Interviewer: The starting design is an 80-residue minibinder: MKKKKSLYELLNDPEYIELFKDVLDIFKEIAKEEGLEGDYENIDEERIYRRVKRRWREKGGEEEIDFNFFIMIVVYAINN

Its target is the PpiC domain of the foldase PrsA from Clostridium tetani: KPTFHAQHVLVKTEEEAKKVKARLDKGEDIKKIAKELSIDPSAKENSGDLGKAPYSSMVKPFADAIVKLNKGEISQPVKSQFGYHVIKLID

Structure prediction before any mutation:
Amino acid sequence: KPTFHAQHVLVKTEEEAKKVKARLDKGEDIKKIAKELSIDPSAKENSGDLGKAPYSSMVKPFADAIVKLNKGEISQPVKSQFGYHVIKLID
Amino acid sequence: MKKKKSLYELLNDPEYIELFKDVLDIFKEIAKEEGLEGDYENIDEERIYRRVKRRWREKGGEEEIDFNFFIMIVVYAINN
């Protein structure tokens, strides 16, 4: 049963997500961006770190994006019912 | 120290899903009362948030409804 370790920033719009992606690509710290901008209610506590989680338990758009990422890579904006995710695959 | 559950873990938690649905229902009630159905993108977020929190407590809700949770509810309502 495959697992992965990912971190994300969840924002309301695609345009906000594109800005987050650009900041991350420039090397800004995802933990700071998540605490600053993420609407994920848990981000204040965990900085958007999702921990190690089974692939099969994730919402489908998120899971589909993860399988396309290499370690350390930052996704394009990924839409879900809750807004737009920018995902970093940590391991 | 162990951190609180991630959003992923929360979205798989039946109690959290029930909370989400209950607060979403309250948001939709208040939006209807204010004539905002179909216009959720343009609401006064801070004012509606306070109304949602008040009604949640009036209905016996004990959990604190933080602002980000409320915004996630609004975004969900826009998309569904």

How does the binder sit?

Designer: Mainly on its first and fourth helices. In helix 1, Leu7 meets the target's Asp40 and Ser42, while Tyr8 lies by its Leu50 and Met58. Helix 4 runs across the target's Lys12, Ile39, Pro41, Gln81 and Phe82, all in loops. These structures and every effect on binding are computed, and none has been tested by experiment.

Interviewer: The first step pairs S6Y with L11I. What happens?

Designer: It scores below the start, which remains the baseline. In the binder's opening loop, Tyr6 keeps serine's contact with target Leu50 and adds Asn46, Asp49 and Gly51. Ile11 still touches target Phe82, but binder Lys4 loses target Glu45. Wider contact brings no gain here, and either replacement could be responsible.

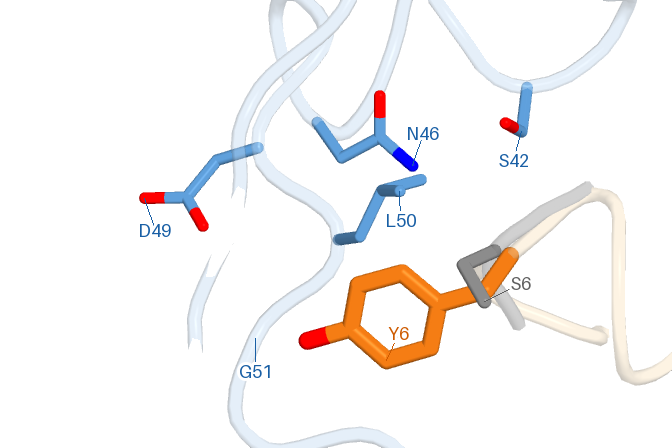
S6Y near target Asn46, Asp49 and Leu50, with the old side chain gray, the new one orange and target residues blue. Dashes in these pictures mark polar contacts in a single prediction; the discussion ignores those that don't recur across predictions.

Interviewer: What about K53R with I71L?

Designer: They are predicted to be tolerated, without gain, so neither is kept. Position 53, in helix 3, has no lasting target contact either way. In helix 4, Leu71 retains target Ile39 but gives up Lys12, suggesting that this contact with the lysine is dispensable.

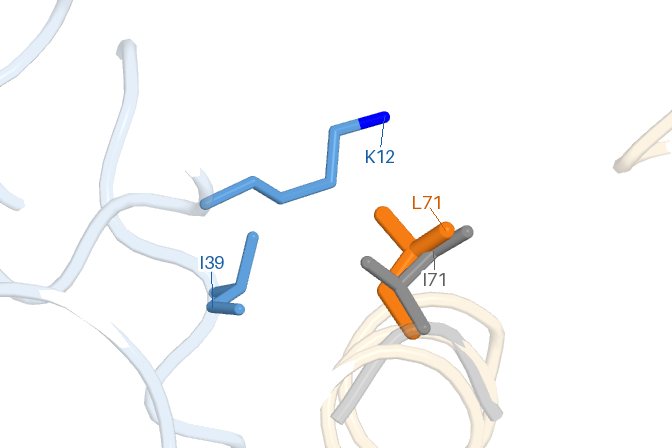
I71L beside target Lys12 and Ile39.

Interviewer: And Y8W, in helix 1?

Designer: That scores far above the baseline and takes its place. Tyrosine lay against target Leu50, Ala53, Pro54, Ser57 and Met58. Tryptophan keeps Leu50 and Met58 and trades the others for Val59 and Phe62. Its larger ring system probably fits this hydrophobic patch better, burying more nonpolar surface.

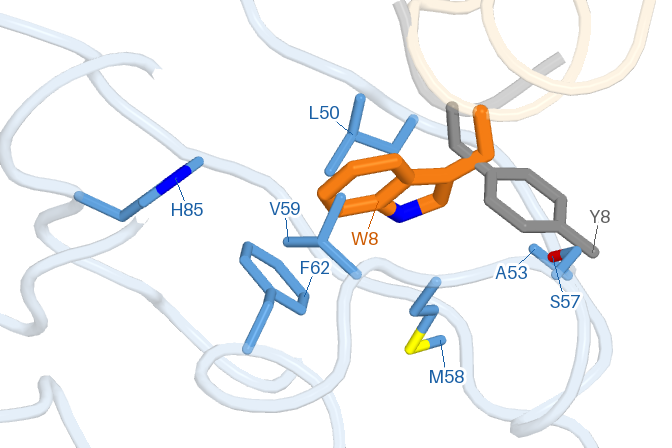
Y8W among target Leu50, Met58, Val59 and Phe62.

Interviewer: How do L7S and F20Y fare together?

Designer: They are predicted to be severely damaging and are dropped. Leu7 rested on target Asp40, with a backbone hydrogen bond to Ser42, while Phe20 in helix 2 touched target Phe82. The variant cannot be placed reliably. Lost leucine packing or an awkward new hydroxyl at position 20 might explain it.

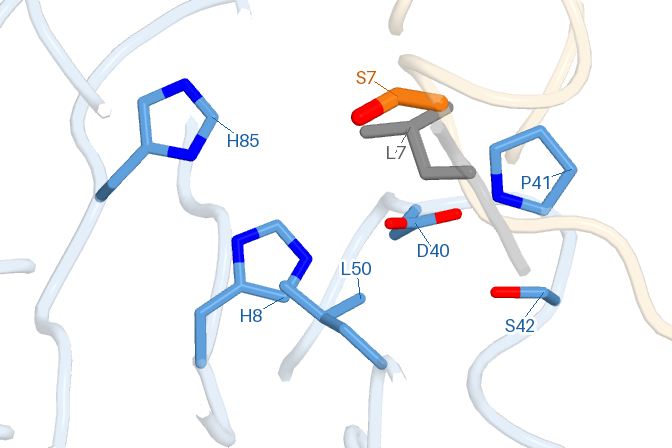
L7S near target Asp40, Pro41 and Ser42.

Interviewer: What does Y76F do in helix 4?

Designer: It scores level with the baseline, so tyrosine stays. Both rings lie against target Gln81 and Phe82. Although Tyr76 hydrogen-bonds to Gln81 in the starting design, its hydroxyl appears to add little here.

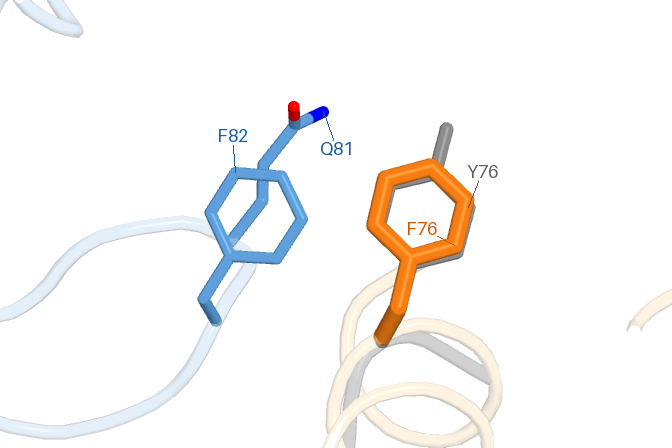
Y76F beside target Gln81 and Phe82.

Interviewer: And Y76I at the same position?

Designer: That falls far below the baseline. Isoleucine still reaches target Gln81 and Phe82, but the binder's Phe20 loses its contact with Phe82. A flat aromatic ring may organize this cluster in a way a shorter, branched side chain cannot.

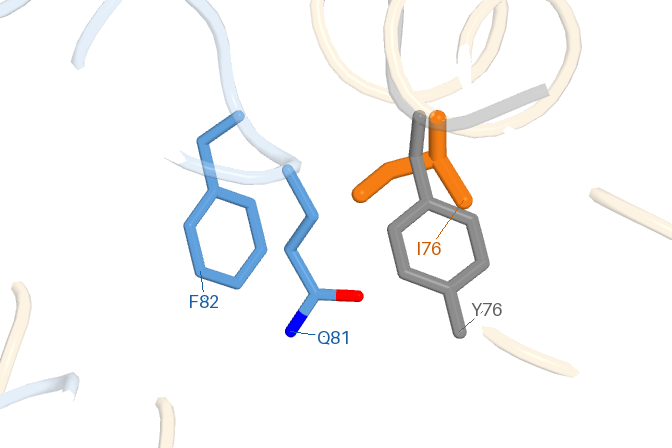
Y76I with target Gln81 and Phe82.

Interviewer: Suppose I71Q comes with N79D.

Designer: The pair is predicted to be neutral, and the baseline stands. Gln71 keeps target Ile39 and loses Lys12. At the end of helix 4, Asp79 exchanges asparagine's hydrogen bond to the target's Gln81 backbone for a salt bridge with target Lys79. Both replacements may matter little, or their effects may cancel.

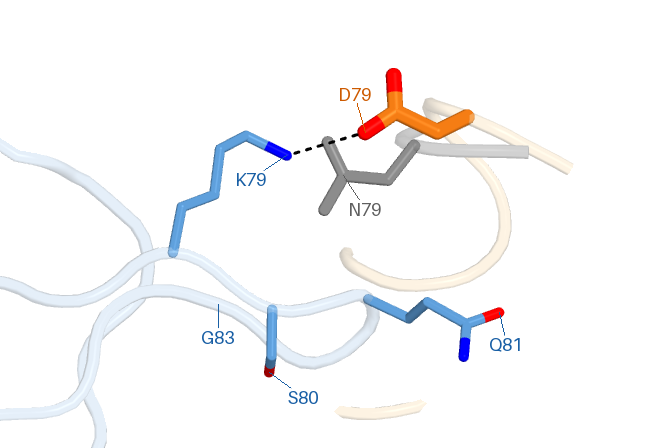
N79D near target Lys79, Ser80 and Gln81.

Interviewer: Back in helix 1, what about L11R?

Designer: It is predicted to be highly damaging. Leu11 sat against target Phe82, and with arginine no dependable binding arrangement emerges. A long, charged side chain probably suits that nonpolar contact poorly, so leucine stays.

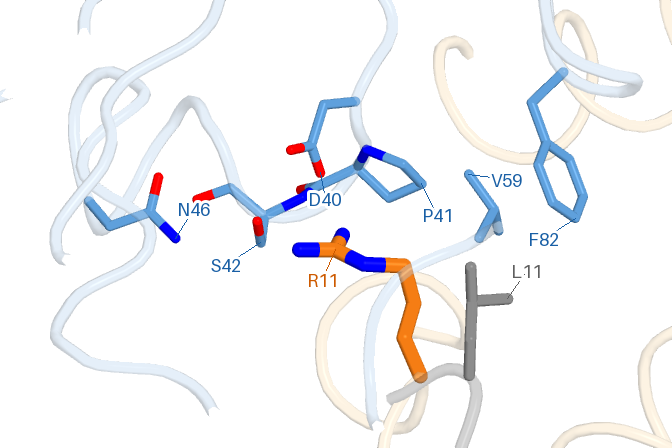
L11R, overlaid on the earlier design's pose, near target Pro41, Val59 and Phe82.

Interviewer: What if Y76F is combined with I30V?

Designer: They are predicted to be tolerated, with no advantage, and are left behind. Neither isoleucine nor valine at position 30, in helix 2, steadily touches the target. Phe76 again preserves the contacts with target Gln81 and Phe82, consistent with the ring being what matters.

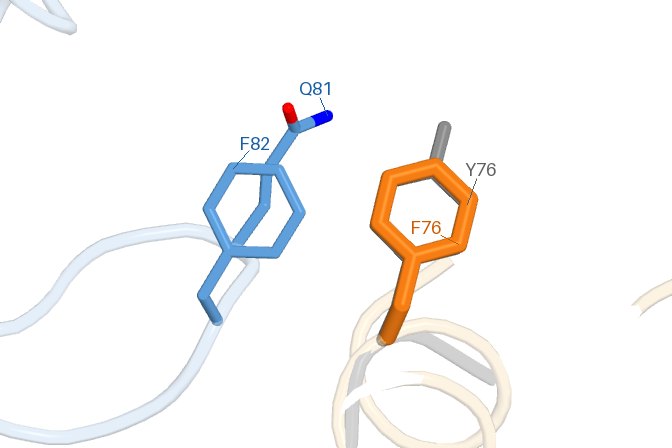
Y76F against target Gln81 and Phe82.

Interviewer: How about S6K with W8Y?

Designer: That step scores far below the baseline. Ser6 touched target Leu50 and Trp8 occupied the hydrophobic patch around it, but the variant's placement is uncertain. Undoing the tryptophan is the likely cause, given its earlier effect alone, though Lys6 may contribute.

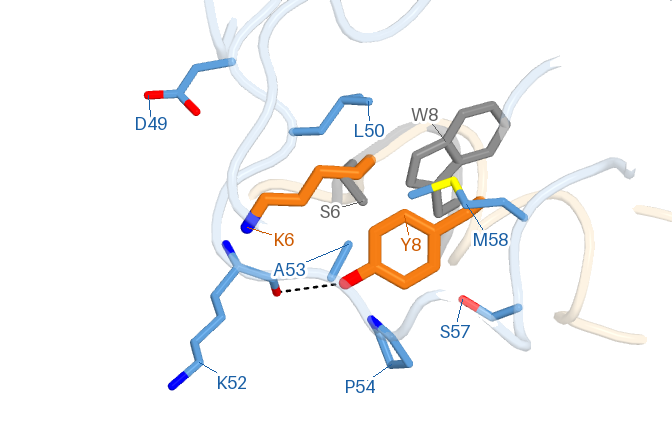
W8Y and S6K near target Asp49, Leu50, Pro54 and Met58.

Interviewer: And I71Y with Y76L?

Designer: Together they are predicted to be very damaging. Ile71 lay on target Lys12 and Ile39, and Tyr76 on target Gln81 and Phe82; the new contacts cannot be read with confidence. Extra bulk at 71 and the missing ring at 76 are both plausible causes.

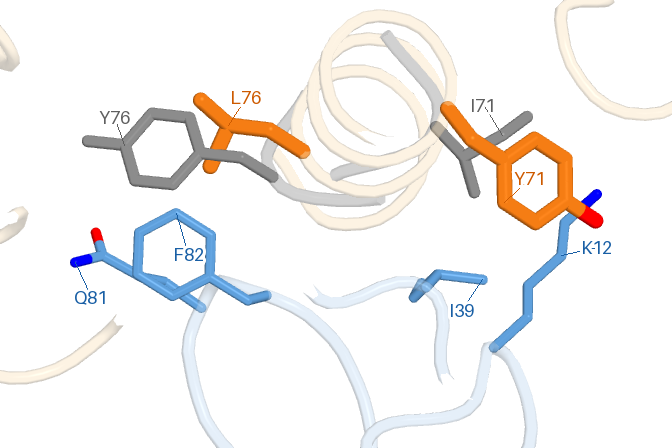
I71Y and Y76L with target Lys12, Ile39, Gln81 and Phe82.

Interviewer: What does N68V do, early in helix 4?

Designer: It scores far below the baseline. Valine keeps the contact with target Ile39, but its side chain cannot make asparagine's hydrogen bond to the backbone of target Ser38. Binder Val75 also loses target Phe82, so that bond may help position the whole helix.

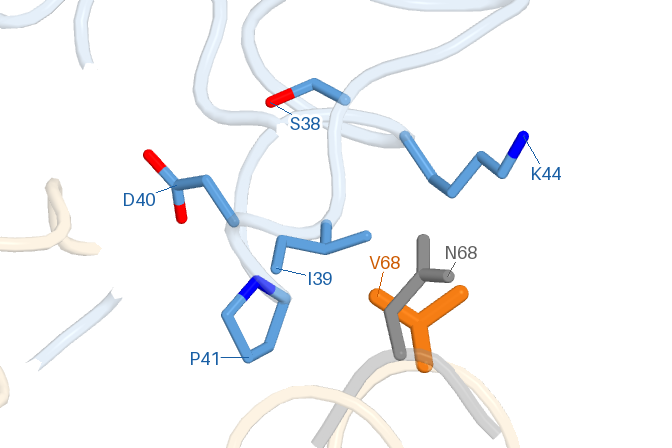
N68V beside target Ser38, Ile39 and Pro41.

Interviewer: And M72H, a turn further along?

Designer: That is predicted to be strongly damaging. Met72 nestled against target Pro41 and Phe82, whereas the histidine variant has no trustworthy placement. A polar ring is probably a poor partner for those nonpolar surfaces.

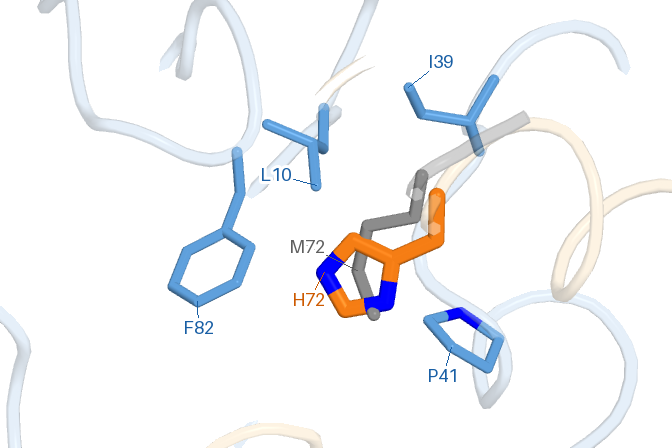
M72H among target Leu10, Ile39, Pro41 and Phe82.

Interviewer: How does V75E fare?

Designer: It scores far below the baseline. Glutamate touches target Lys12 and Phe82 just as valine did, so the contacts don't explain the drop. Partly burying a charge may be costly, and no salt bridge to the lysine appears in return.

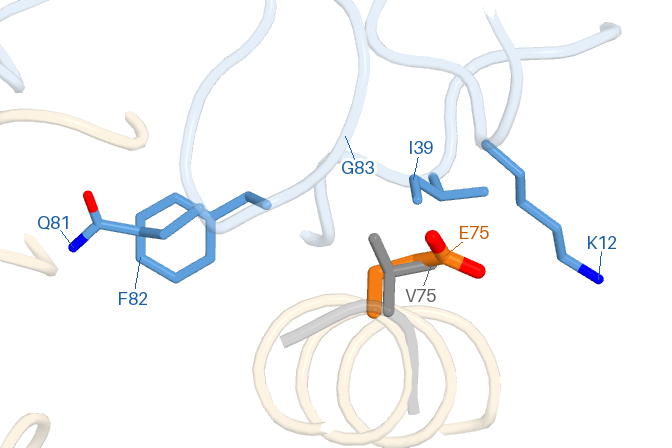
V75E near target Lys12, Ile39 and Phe82.

Interviewer: What about I71W alone?

Designer: It is predicted to be severely damaging, so isoleucine stays. Tryptophan keeps target Lys12 and Ile39, and binder Val75 even gains Ile39, leaving no obvious cause in the contacts. Since variants with leucine or glutamine here held level, excess bulk is a reasonable guess.

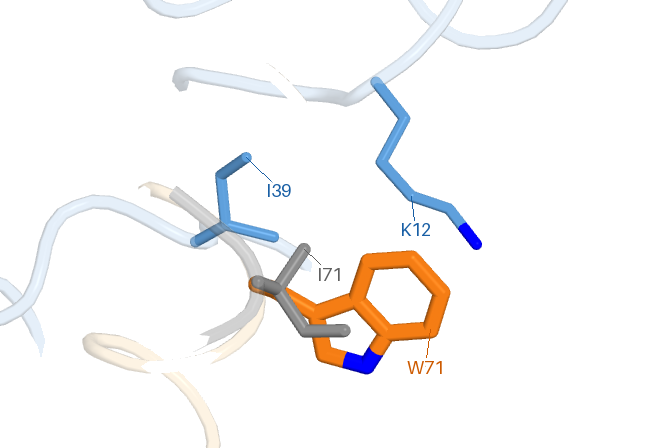
I71W against target Lys12 and Ile39.

Interviewer: What comes of K4G with Y16F?

Designer: The pair is predicted to be advantageous and becomes the baseline. In the opening loop, Lys4 leaned on target Glu45, and Gly4 makes a backbone hydrogen bond to it instead, perhaps helped by glycine's flexibility. In helix 2, Tyr16 only grazed target Pro41, and Phe16 has no persistent contact at this step. Neither replacement can be credited alone.

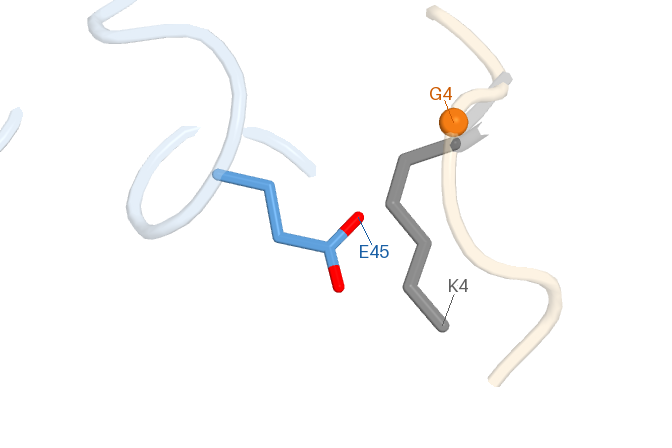
K4G beside target Glu45.

Interviewer: And M72F with V75T?

Designer: That scores above the baseline, and both are carried forward. Phe72 keeps methionine's contacts with target Pro41 and Phe82 and adds Leu10 and Ile39. Thr75 stays on target Lys12 and swaps Phe82 for Ile39. Elsewhere, the binder's own Leu10 gains target Ser42, and its Asn80 hydrogen-bonds to the target's Gln81 backbone. Binder Asn12 loses its bond to target Ser57, while binder Phe20 and Asn68 come away from target Phe82 and Ile39, respectively. Phenylalanine plausibly fills a nonpolar hollow more fully, but its effect cannot be separated from threonine's.

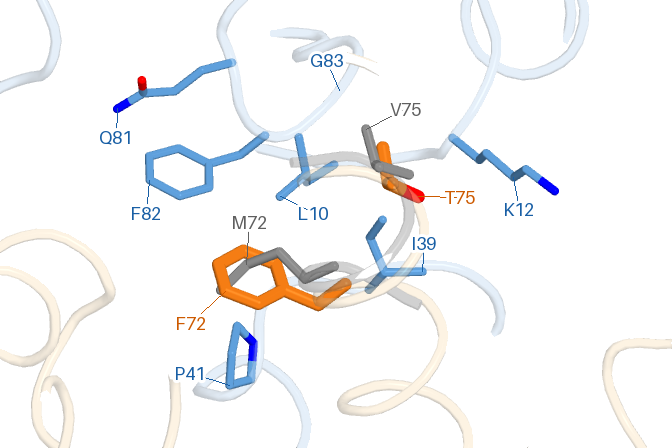
M72F and V75T among target Leu10, Lys12, Ile39, Pro41 and Phe82.

Interviewer: Which design is best overall?

Designer: The one carrying K4G, Y8W, Y16F, M72F and V75T: MKKGKSLWELLNDPEFIELFKDVLDIFKEIAKEEGLEGDYENIDEERIYRRVKRRWREKGGEEEIDFNFFIFIVTYAINN

It scores far above the start, with a confidently predicted interface. In that model Phe16 does rest on target Pro41, and binder Asp66 forms a salt bridge with target Lys44. The Gly4 hydrogen bond is not evident, so it deserves little weight.

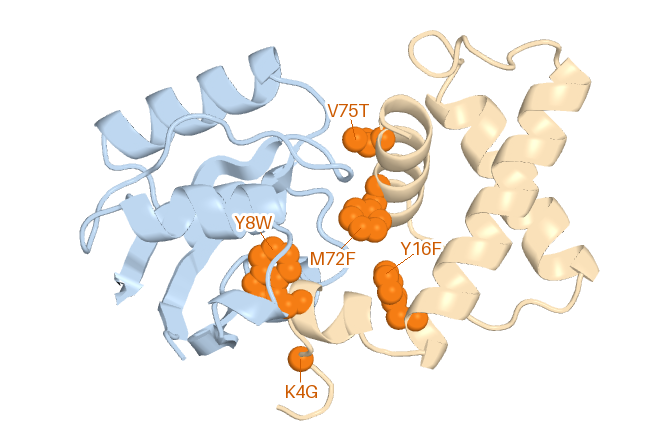
The final complex, with the target pale blue, the binder pale orange and side chains that differ from the start as orange spheres.

Interviewer: So what does this target want from a binder?

Designer: The predictions most clearly favor tryptophan at binder position 8, against the target's Leu50, Met58, Val59 and Phe62. Around target Phe82 they favor leucine at 11, a large nonpolar residue at 72, and an aromatic ring at 76, either tyrosine or phenylalanine. The best combination pairs Phe72 with the small, uncharged Thr75. They also favor keeping Asn68 for its hydrogen bond to the target's Ser38 backbone, and a medium-sized side chain at 71. Binder Leu7 and Phe20 seem worth keeping, though they were only changed together.

They disfavor arginine at 11, glutamate at 75, histidine at 72, bulky rings at 71 and loss of the ring at 76. Broadly, they reward well-fitted nonpolar side chains on the target's hydrophobic patches and penalize charge there, while extra contacts alone are no guarantee of better predicted binding.